Interface mutations in a nanobody designed against ClpS

The target was ClpS from the Bacteroidota/Chlorobiota group, an adaptor protein that delivers substrates to the bacterial Clp protease. The site comprised an acidic loop and an adjoining helical surface, where hydrophobic side chains lay among charged and polar ones.

Target sequence: MTQANKPASTEETLELEDVETSASEPWRVILYNDEDHTFEEVIAQLIKAIQCTREKASQLTFEVHHHGSAVVYEGEFDKALRVKAILEEIDLITEIKG

Starting nanobody sequence: QLQLVESGGGLVQPGGSLRLSCEASGFTFSRNEYYWYRQAPGKQRELVAFISTGGFANYADSVKGRFTISRDNAKNTVYLQMNSLRPEDTAIYYCVTVLRVRGRLRYYWGKGTPVTVSS

The predicted pose of the binder on its target:
């Protein structure tokens, strides 16, 4: 079981009204810069995690290095969790913000 | 021993062009990604351009459309073609690569080549 206890579906009522703040606000996955990965390694993992083009992954990797962090995904919480998990398979530093 | 030697810097007028070269030795050139960084007086160093092992390039917004990074694996050389130069491009330009040595990254920097854009 499981997903039966996840907050967003304890009953769809937690997402019910258009006034529910958490339901109307996209979840963001933030990738932070580190000195333990090459650009190629980060690019490959981003493609795996968010299924973007190599060009977009390269762009995000460049942004992370240049600015210290970047939002690499914005959307549904379940997908954000999966993106975070895939990025962390190689010990990238990530955070989910809502 | 791994070595990166930049050349091609100099004094140029605004709107001019320069081509920087970075000759690499002491390792297998084609298996490495390369970076151009620059550092202006009194400022932090800035990543300017990146080229992957497969030749895909990316650029800082400040130089996009004016600078082109390229590589010639046969000559073990990375280039930075700089067009439409502006005074704010004045900096020391560094060629950089990275190797993973026993699980940890080691960054190797060239000595730098100075570029001055001035009337």
């Amino acid at each position: 079981m499981t997903q039966a206890n996840k907050p967003a579906s304890t009953e769809e009522t937690l997402e019910l009204e258009d006034v529910e703040t958490s339901a109307s606000e996209p979840w963001r996955v933030i990738l932070y810069n580190d000195e333990d990965h090459t650009f190629e390694e980060v690019i490959a993992q981003l493609i795996k995690a968010i299924q973007c083009t190599r060009e977009k992954a390269s762009q995000l990797t460049f942004e992370v290095h240049h600015h210290g962090s970047a939002v690499v995904y914005e959307g549904e919480f379940d997908k954000a969790l999966r993106v975070k998990a895939i990025l962390e398979e190689i010990d990238l530093i990530t955070e989910i913000k809502g | 021993q791994l070595q990166l030697v930049e050349s091609g810097g100099g004094l140029v007028q605004p709107g001019g062009s320069l081509r920087l070269s970075c000759e690499a030795s002491g390792f297998t050139f084609s298996r490495n990604e390369y970076y151009w960084y620059r550092q202006a007086p009194g400022k932090q160093r800035e990543l300017v351009a990146f080229i992957s092992t497969g030749g895909f390039a990316n650029y800082a917004d400040s130089v996009k459309g004016r600078f082109t990074i390229s590589r010639d694996n046969a000559k073990n050389t990375v280039y930075l073609q700089m067009n439409s130069l502006r005074p704010e491009d004045t900096a020391i330009y560094y060629c950089v690569t990275v190797l993973r040595v026993r699980g940890r990254l080691r960054y190797y920097w060239g000595k730098g080549t100075p570029v001055t854009v001035s009337s």

All structures and binding effects described here were predicted by computation, and none was measured. Residues are numbered sequentially along each chain, not by an antibody scheme.

In the starting model, binder Tyr35, Leu47 and Phe50 gathered around target Phe39, and the latter two also reached target Phe62. Binder Glu33 in CDR1 and Thr53 in CDR2 hydrogen-bonded to the start of the helix bearing target Glu40, while CDR3 lay along the target loop from Asp36 to Thr38. Each mutant was made from, and compared with, the best design up to that point, called the parent.

1. S52R in CDR2 greatly reduced predicted binding. Binder Ser52 had only grazed target Glu40, and with arginine in its place the nanobody could not be positioned reliably. Although arginine could in principle pair with glutamate, its long side chain probably did not fit here.

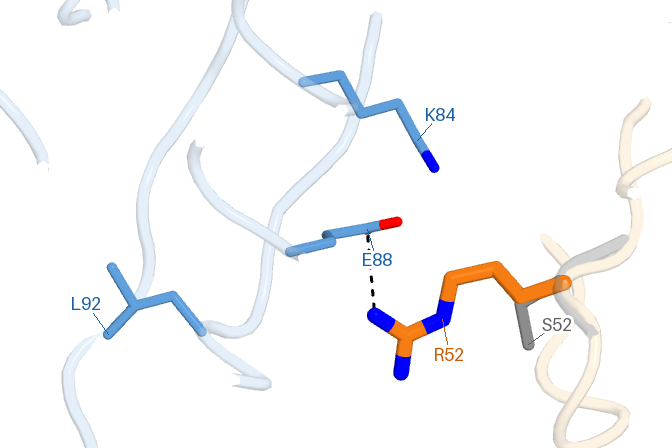
S52R, with the parent laid onto the mutant pose, showing the old side chain in gray, the new one in orange and target Lys84, Glu88 and Leu92 in blue. Here and below, any dashes link polar atoms that lie close in one sampled model; only those that persist from model to model count as bonds in the text.

2. V98Y in CDR3 reduced predicted binding. Both valine and tyrosine rested against target Thr38, so the contacts alone did not explain the loss. A large aromatic ring may have been harder to accommodate beside the target loop.

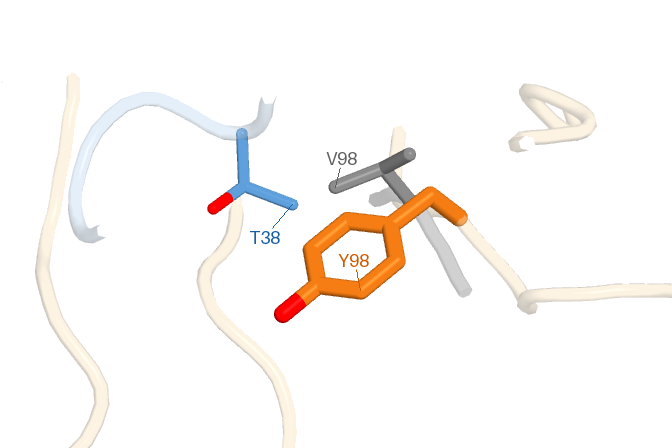
V98Y beside target Thr38.

3. With L105R in CDR3, predicted binding was sharply reduced. Binder Leu105 had lain across target Asp36, His37 and Thr38, whereas the mutant gave no dependable model of the complex. The acidity of the loop was apparently not enough to favor a long, charged side chain over a compact hydrophobic one.

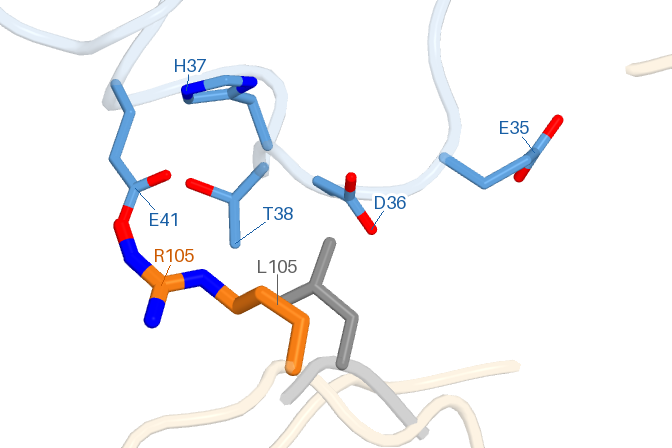
L105R with target Glu35, Asp36, His37, Thr38 and Glu41.

4. The CDR2 mutation F50S reduced predicted binding. Binder Phe50 had contacted target Phe39, Ile43 and Phe62. Serine still touched the phenylalanines but no longer reached Ile43, and a new contact between binder Glu33 and target Thr38 did not compensate. The small polar side chain probably left this hydrophobic patch poorly covered.

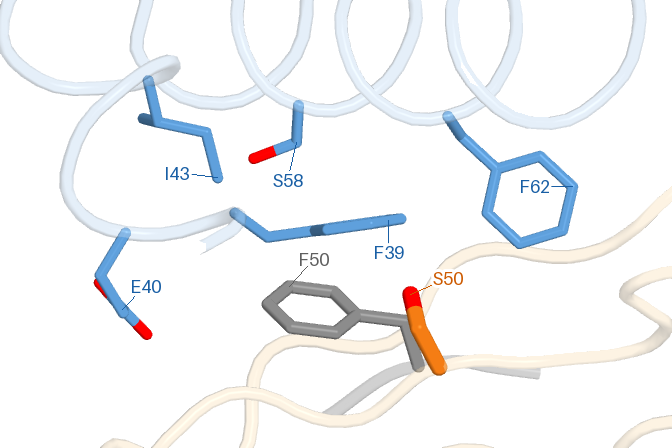
F50S with target Phe39, Glu40, Ile43, Ser58 and Phe62.

5. L105H reduced predicted binding. Histidine kept the contacts of leucine with target Asp36, His37 and Thr38 and added a hydrogen bond to target Glu41. A polar group must shed water to enter an interface, and the new bond may not have repaid that cost.

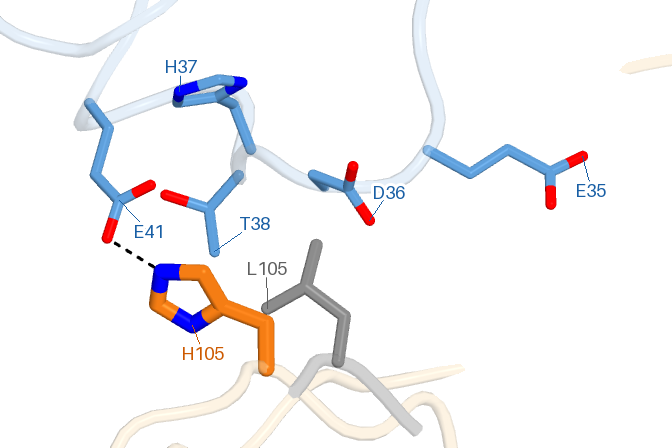
L105H with target Glu35 to Thr38 and Glu41.

6. T53K in CDR2 left predicted binding essentially unchanged, and the parent was kept. Binder Thr53 had hydrogen-bonded to target Glu40 through both backbone and side chain. Lysine preserved the backbone bond and leaned against Glu40 without forming a salt bridge, suggesting that the threonine hydroxyl was dispensable.

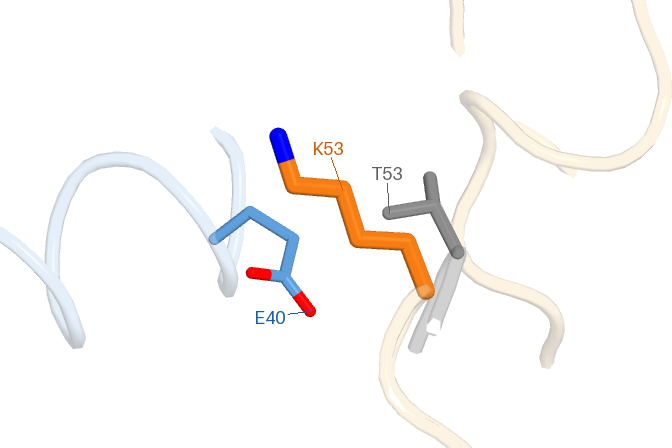
T53K beside target Glu40.

7. V98P improved predicted binding, and this mutant became the parent. Proline contacted target Thr38 as valine had, while binder Glu33 gained a contact with Thr38 and binder Tyr107 with target Glu35. Proline is compact and restricts the backbone, so it may have held CDR3 in a shape better matched to the target loop.

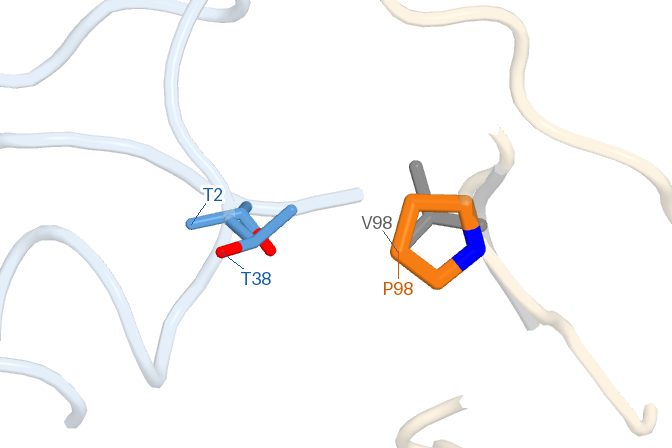
V98P with target Thr2 and Thr38.

8. With S52A, predicted binding improved, and the mutation was carried forward alongside V98P. Ser52 sat against target Glu40 in this parent, and alanine did the same, so no new contact accounted for the gain. One possibility was that alanine kept the small size of serine while sparing a hydroxyl from partial burial.

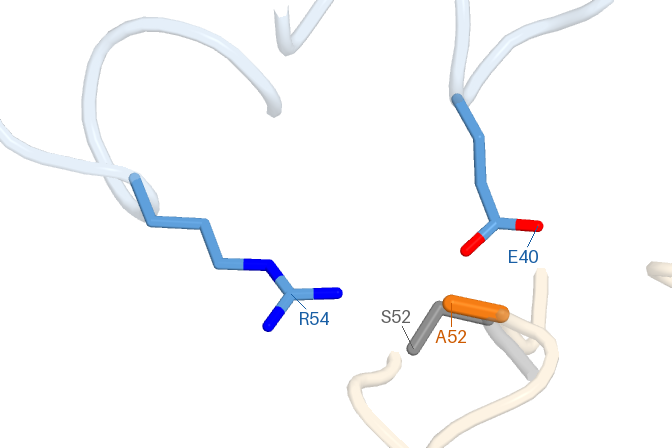
S52A with target Glu40 and Arg54.

9. E33A in CDR1 reduced predicted binding. Binder Glu33 had touched target Thr38, Phe39 and Glu40 and hydrogen-bonded to the backbone of the latter two, despite the nearby negative charge of Glu40. Alanine merely touched Glu40. Binder Tyr35 gained a bond to the backbone of target Phe39, but binder Tyr107 lost its bond to the backbone of target Glu35, and binder Thr53 lost its packing against Glu40. Free backbone NH groups at the start of a helix suit a carboxylate, and this benefit probably outweighed the repulsion.

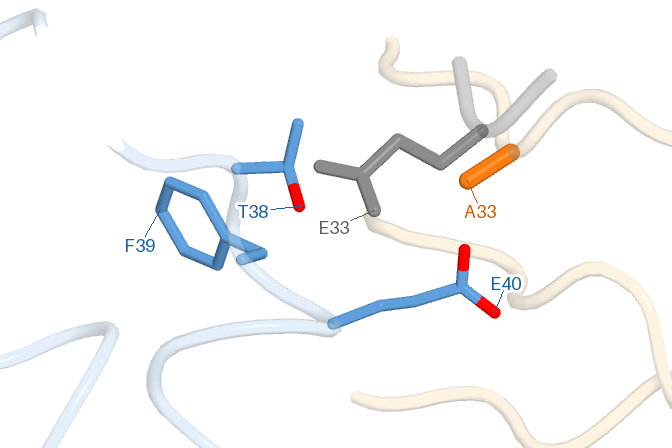
E33A with target Thr38, Phe39 and Glu40.

10. E33S greatly reduced predicted binding. Serine also touched only target Glu40 and seemed too short to replace the bonds that glutamate made to the target backbone. Binder Tyr35 again bonded to the backbone of target Phe39, and binder Tyr107 switched from the backbone of target Glu35 to that of His37. The contacts did not make clear why serine fared worse than alanine.

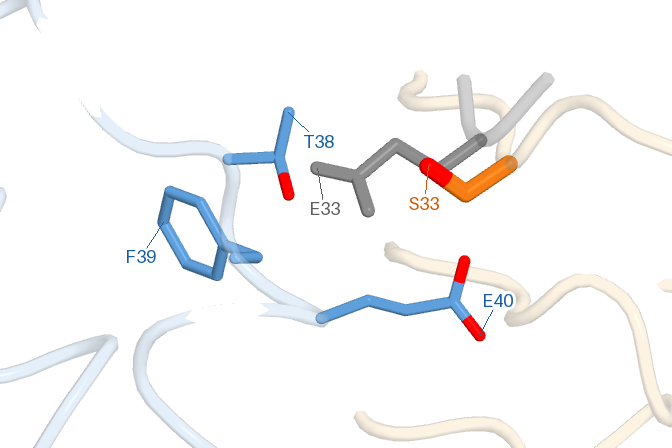
E33S with target Thr38, Phe39 and Glu40.

11. For T53S, predicted binding was about the same as for the parent, which was retained. Serine kept the backbone and side-chain hydrogen bonds to target Glu40 and gave up only the packing against it. The methyl group of threonine therefore appeared to contribute little.

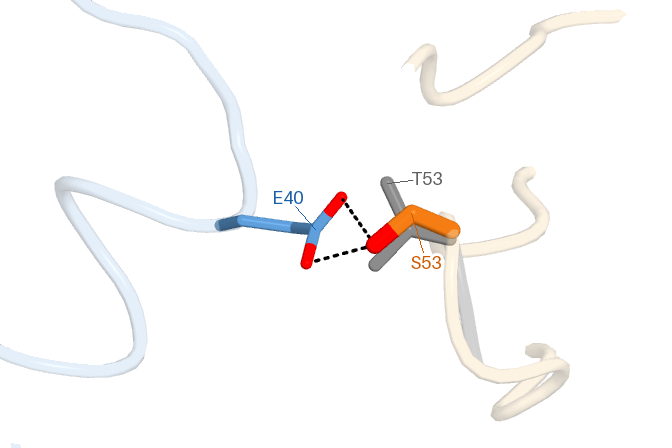
T53S beside target Glu40.

12. V101I in CDR3 made no appreciable difference to predicted binding and was not adopted. Neither valine nor isoleucine was in sustained contact with the target, consistent with a conservative change outside the interface.

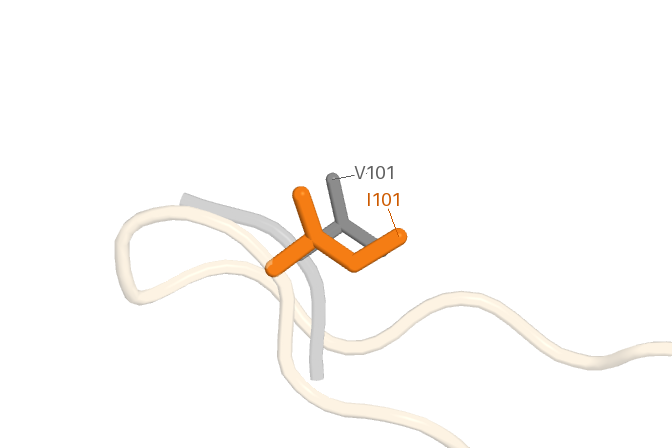
V101I, with no target residue near enough to be drawn.

13. F56I in CDR2 left predicted binding effectively unchanged, so Phe56 stayed. Its ring lay against target Arg54, Glu55 and Ser58, and isoleucine reached all but Ser58. Elsewhere, binder Ala60 gained contacts with target Phe62 and His66, while binder Phe50 lost contact with target Glu40. These shifts may have balanced out, and an aromatic ring did not seem necessary at position 56.

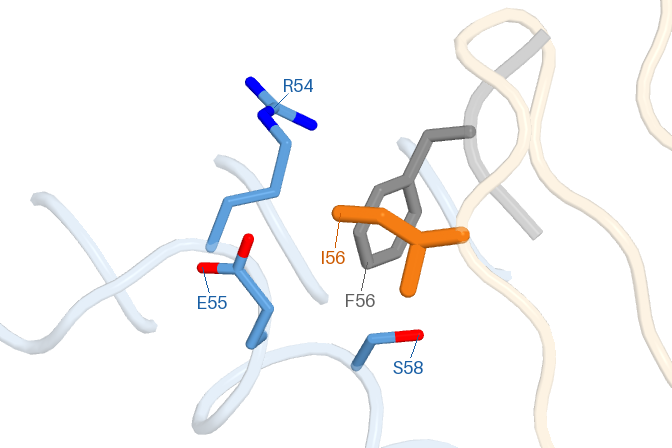
F56I with target Arg54, Glu55 and Ser58.

14. G54D in CDR2 improved predicted binding and joined S52A/V98P in the parent. Binder Gly54 had made no lasting contact with the target, whereas aspartate formed a salt bridge with target Arg54. The new carboxylate also lay near target Glu40, but attraction to the arginine apparently exceeded that repulsion.

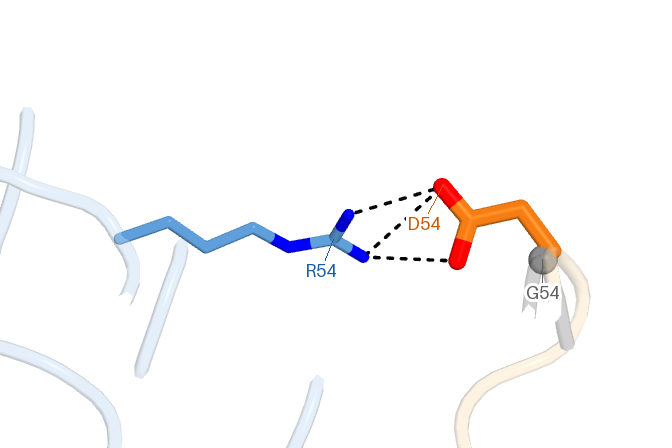
Binder mutation G54D beside target Arg54.

15. The L105Y mutant had reduced predicted binding. Tyrosine maintained the contacts with target Asp36, His37 and Thr38 and extended to touch and hydrogen-bond with target Glu41. However, binder Arg100 and Tyr107 lost their bonds to the backbone of target Asp36 and Glu35, respectively, and the backbone of binder Leu47 lost its bond to target His66. As with histidine, reaching Glu41 brought no net benefit, here perhaps because the larger ring displaced its neighbors.

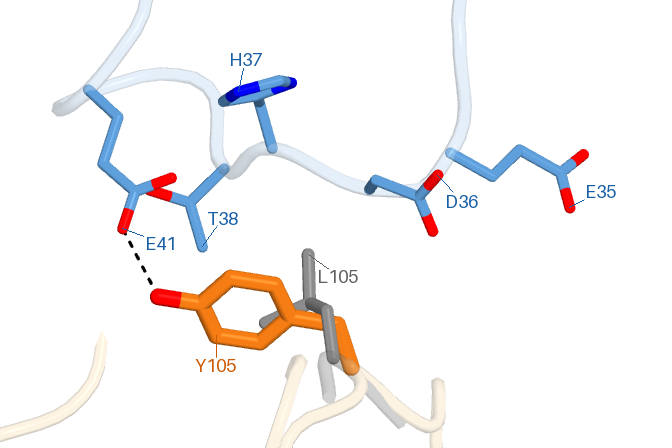
L105Y with target Glu35 to Thr38 and Glu41.

16. With L105V, predicted binding was comparable to that of the parent, and leucine was kept. Valine covered the same target residues, Asp36 to Thr38, and its backbone hydrogen-bonded to Asp36. Binder Arg104 gained a salt bridge with target Asp36 and binder Tyr35 a bond to the backbone of target Phe39, while binder Glu33 lost its packing against Thr38. Taken with the arginine, histidine and tyrosine mutants, this suggested a preference for a compact aliphatic side chain at position 105.

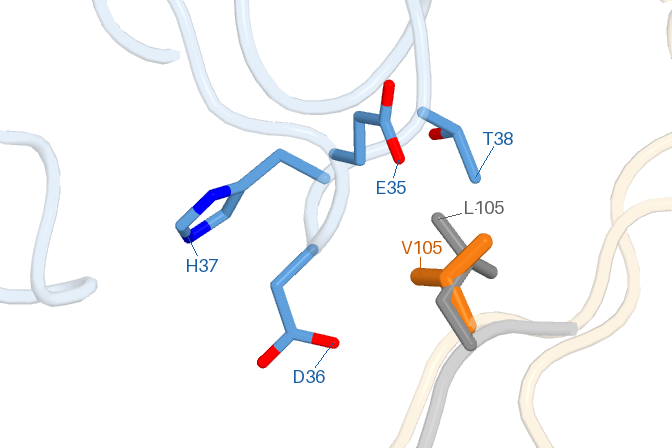
L105V with target Glu35, Asp36, His37 and Thr38.

17. E33S, now made in the S52A/G54D/V98P parent, reduced predicted binding. Here Glu33 hydrogen-bonded to target Thr38 as well as to the backbone of Phe39 and Glu40, and serine retained only a contact with Glu40. Binder Tyr35 gained a bond to the Phe39 backbone, and binder Asp54 was no longer close to Glu40. Easing the crowding of negative charge thus did not appear to make up for the lost bonds.

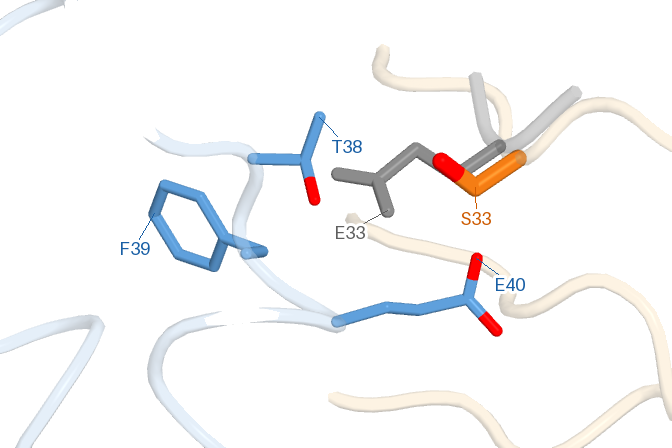
E33S beside target Thr38, Phe39 and Glu40.

18. P98H strongly reduced predicted binding. Histidine still touched target Thr38, but binder Glu33 lost its packing against target Phe39, and binder Asp54 no longer lay near target Glu40. A bond from binder Tyr35 to the Phe39 backbone and a contact between binder Leu47 and target His66 did not offset the loss. As with tyrosine at this position, a bulky ring probably fitted poorly, and the backbone restraint of proline was also removed.

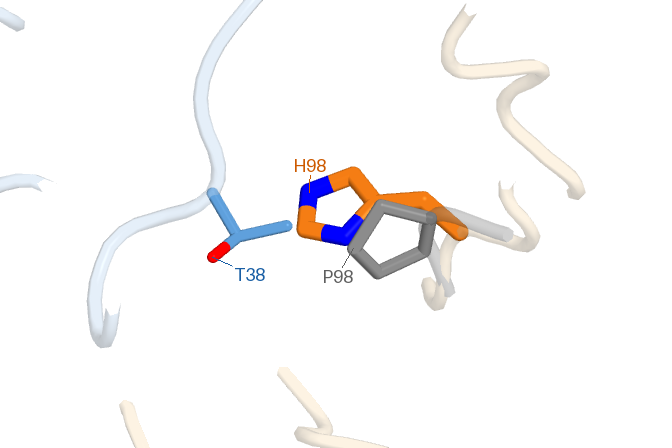
P98H beside target Thr38.

19. E33A, repeated in the S52A/G54D/V98P parent, reduced predicted binding. Alanine touched only target Glu40 and made none of the hydrogen bonds of glutamate. Binder Thr53 and Tyr107 also lost their packing against target Glu40 and Glu35, respectively. Once more, neither a bond from binder Tyr35 to the Phe39 backbone nor the separation of binder Asp54 from Glu40 compensated, supporting an anchoring role for Glu33.

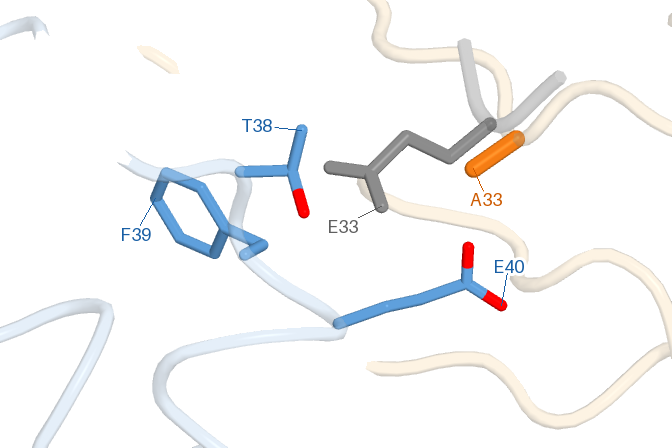
E33A beside target Thr38, Phe39 and Glu40.

The best design overall was mutant 14, S52A/G54D/V98P. Its predicted binding was greatly improved over that of the starting nanobody, and its interface was modelled with confidence.

Final nanobody sequence: QLQLVESGGGLVQPGGSLRLSCEASGFTFSRNEYYWYRQAPGKQRELVAFIATDGFANYADSVKGRFTISRDNAKNTVYLQMNSLRPEDTAIYYCVTPLRVRGRLRYYWGKGTPVTVSS

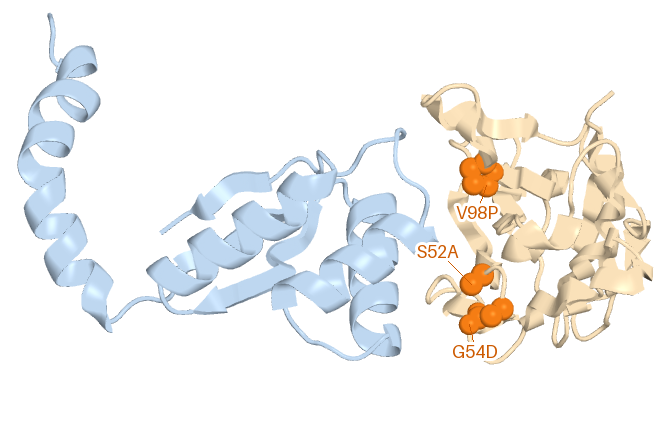
The whole final complex, with the target in pale blue, the binder in pale orange and the side chains of S52A/G54D/V98P as orange spheres.

The predictions favored a binder that covered the hydrophobic patch of ClpS and satisfied the exposed backbone beside it. Binder Phe50, supported by Tyr35 and Leu47, covered the patch formed by target Phe39, Ile43 and Phe62, while Glu33 bonded to target Thr38 and the backbone of Phe39 and Glu40. Around this core, the preferred binder residues were a small alanine at 52, an aspartate at 54 facing target Arg54, a proline at 98, and leucine or valine at 105 against the acidic loop. Binder Tyr37, Asn58, Arg100 and Tyr107 added polar contacts with target His65, Ser58, Glu41 and Glu35, respectively, but were not varied. Positions 53, 56 and 101 tolerated the substitutions tried.

The predictions disfavored shortening Glu33, replacing Phe50 with a small polar residue, and placing arginine at 52, aromatic rings at 98, or charged or polar aromatic side chains at 105. Adding positive charge near the acidic target residues brought no predicted gain, and an extra hydrogen bond did not by itself signal a better design.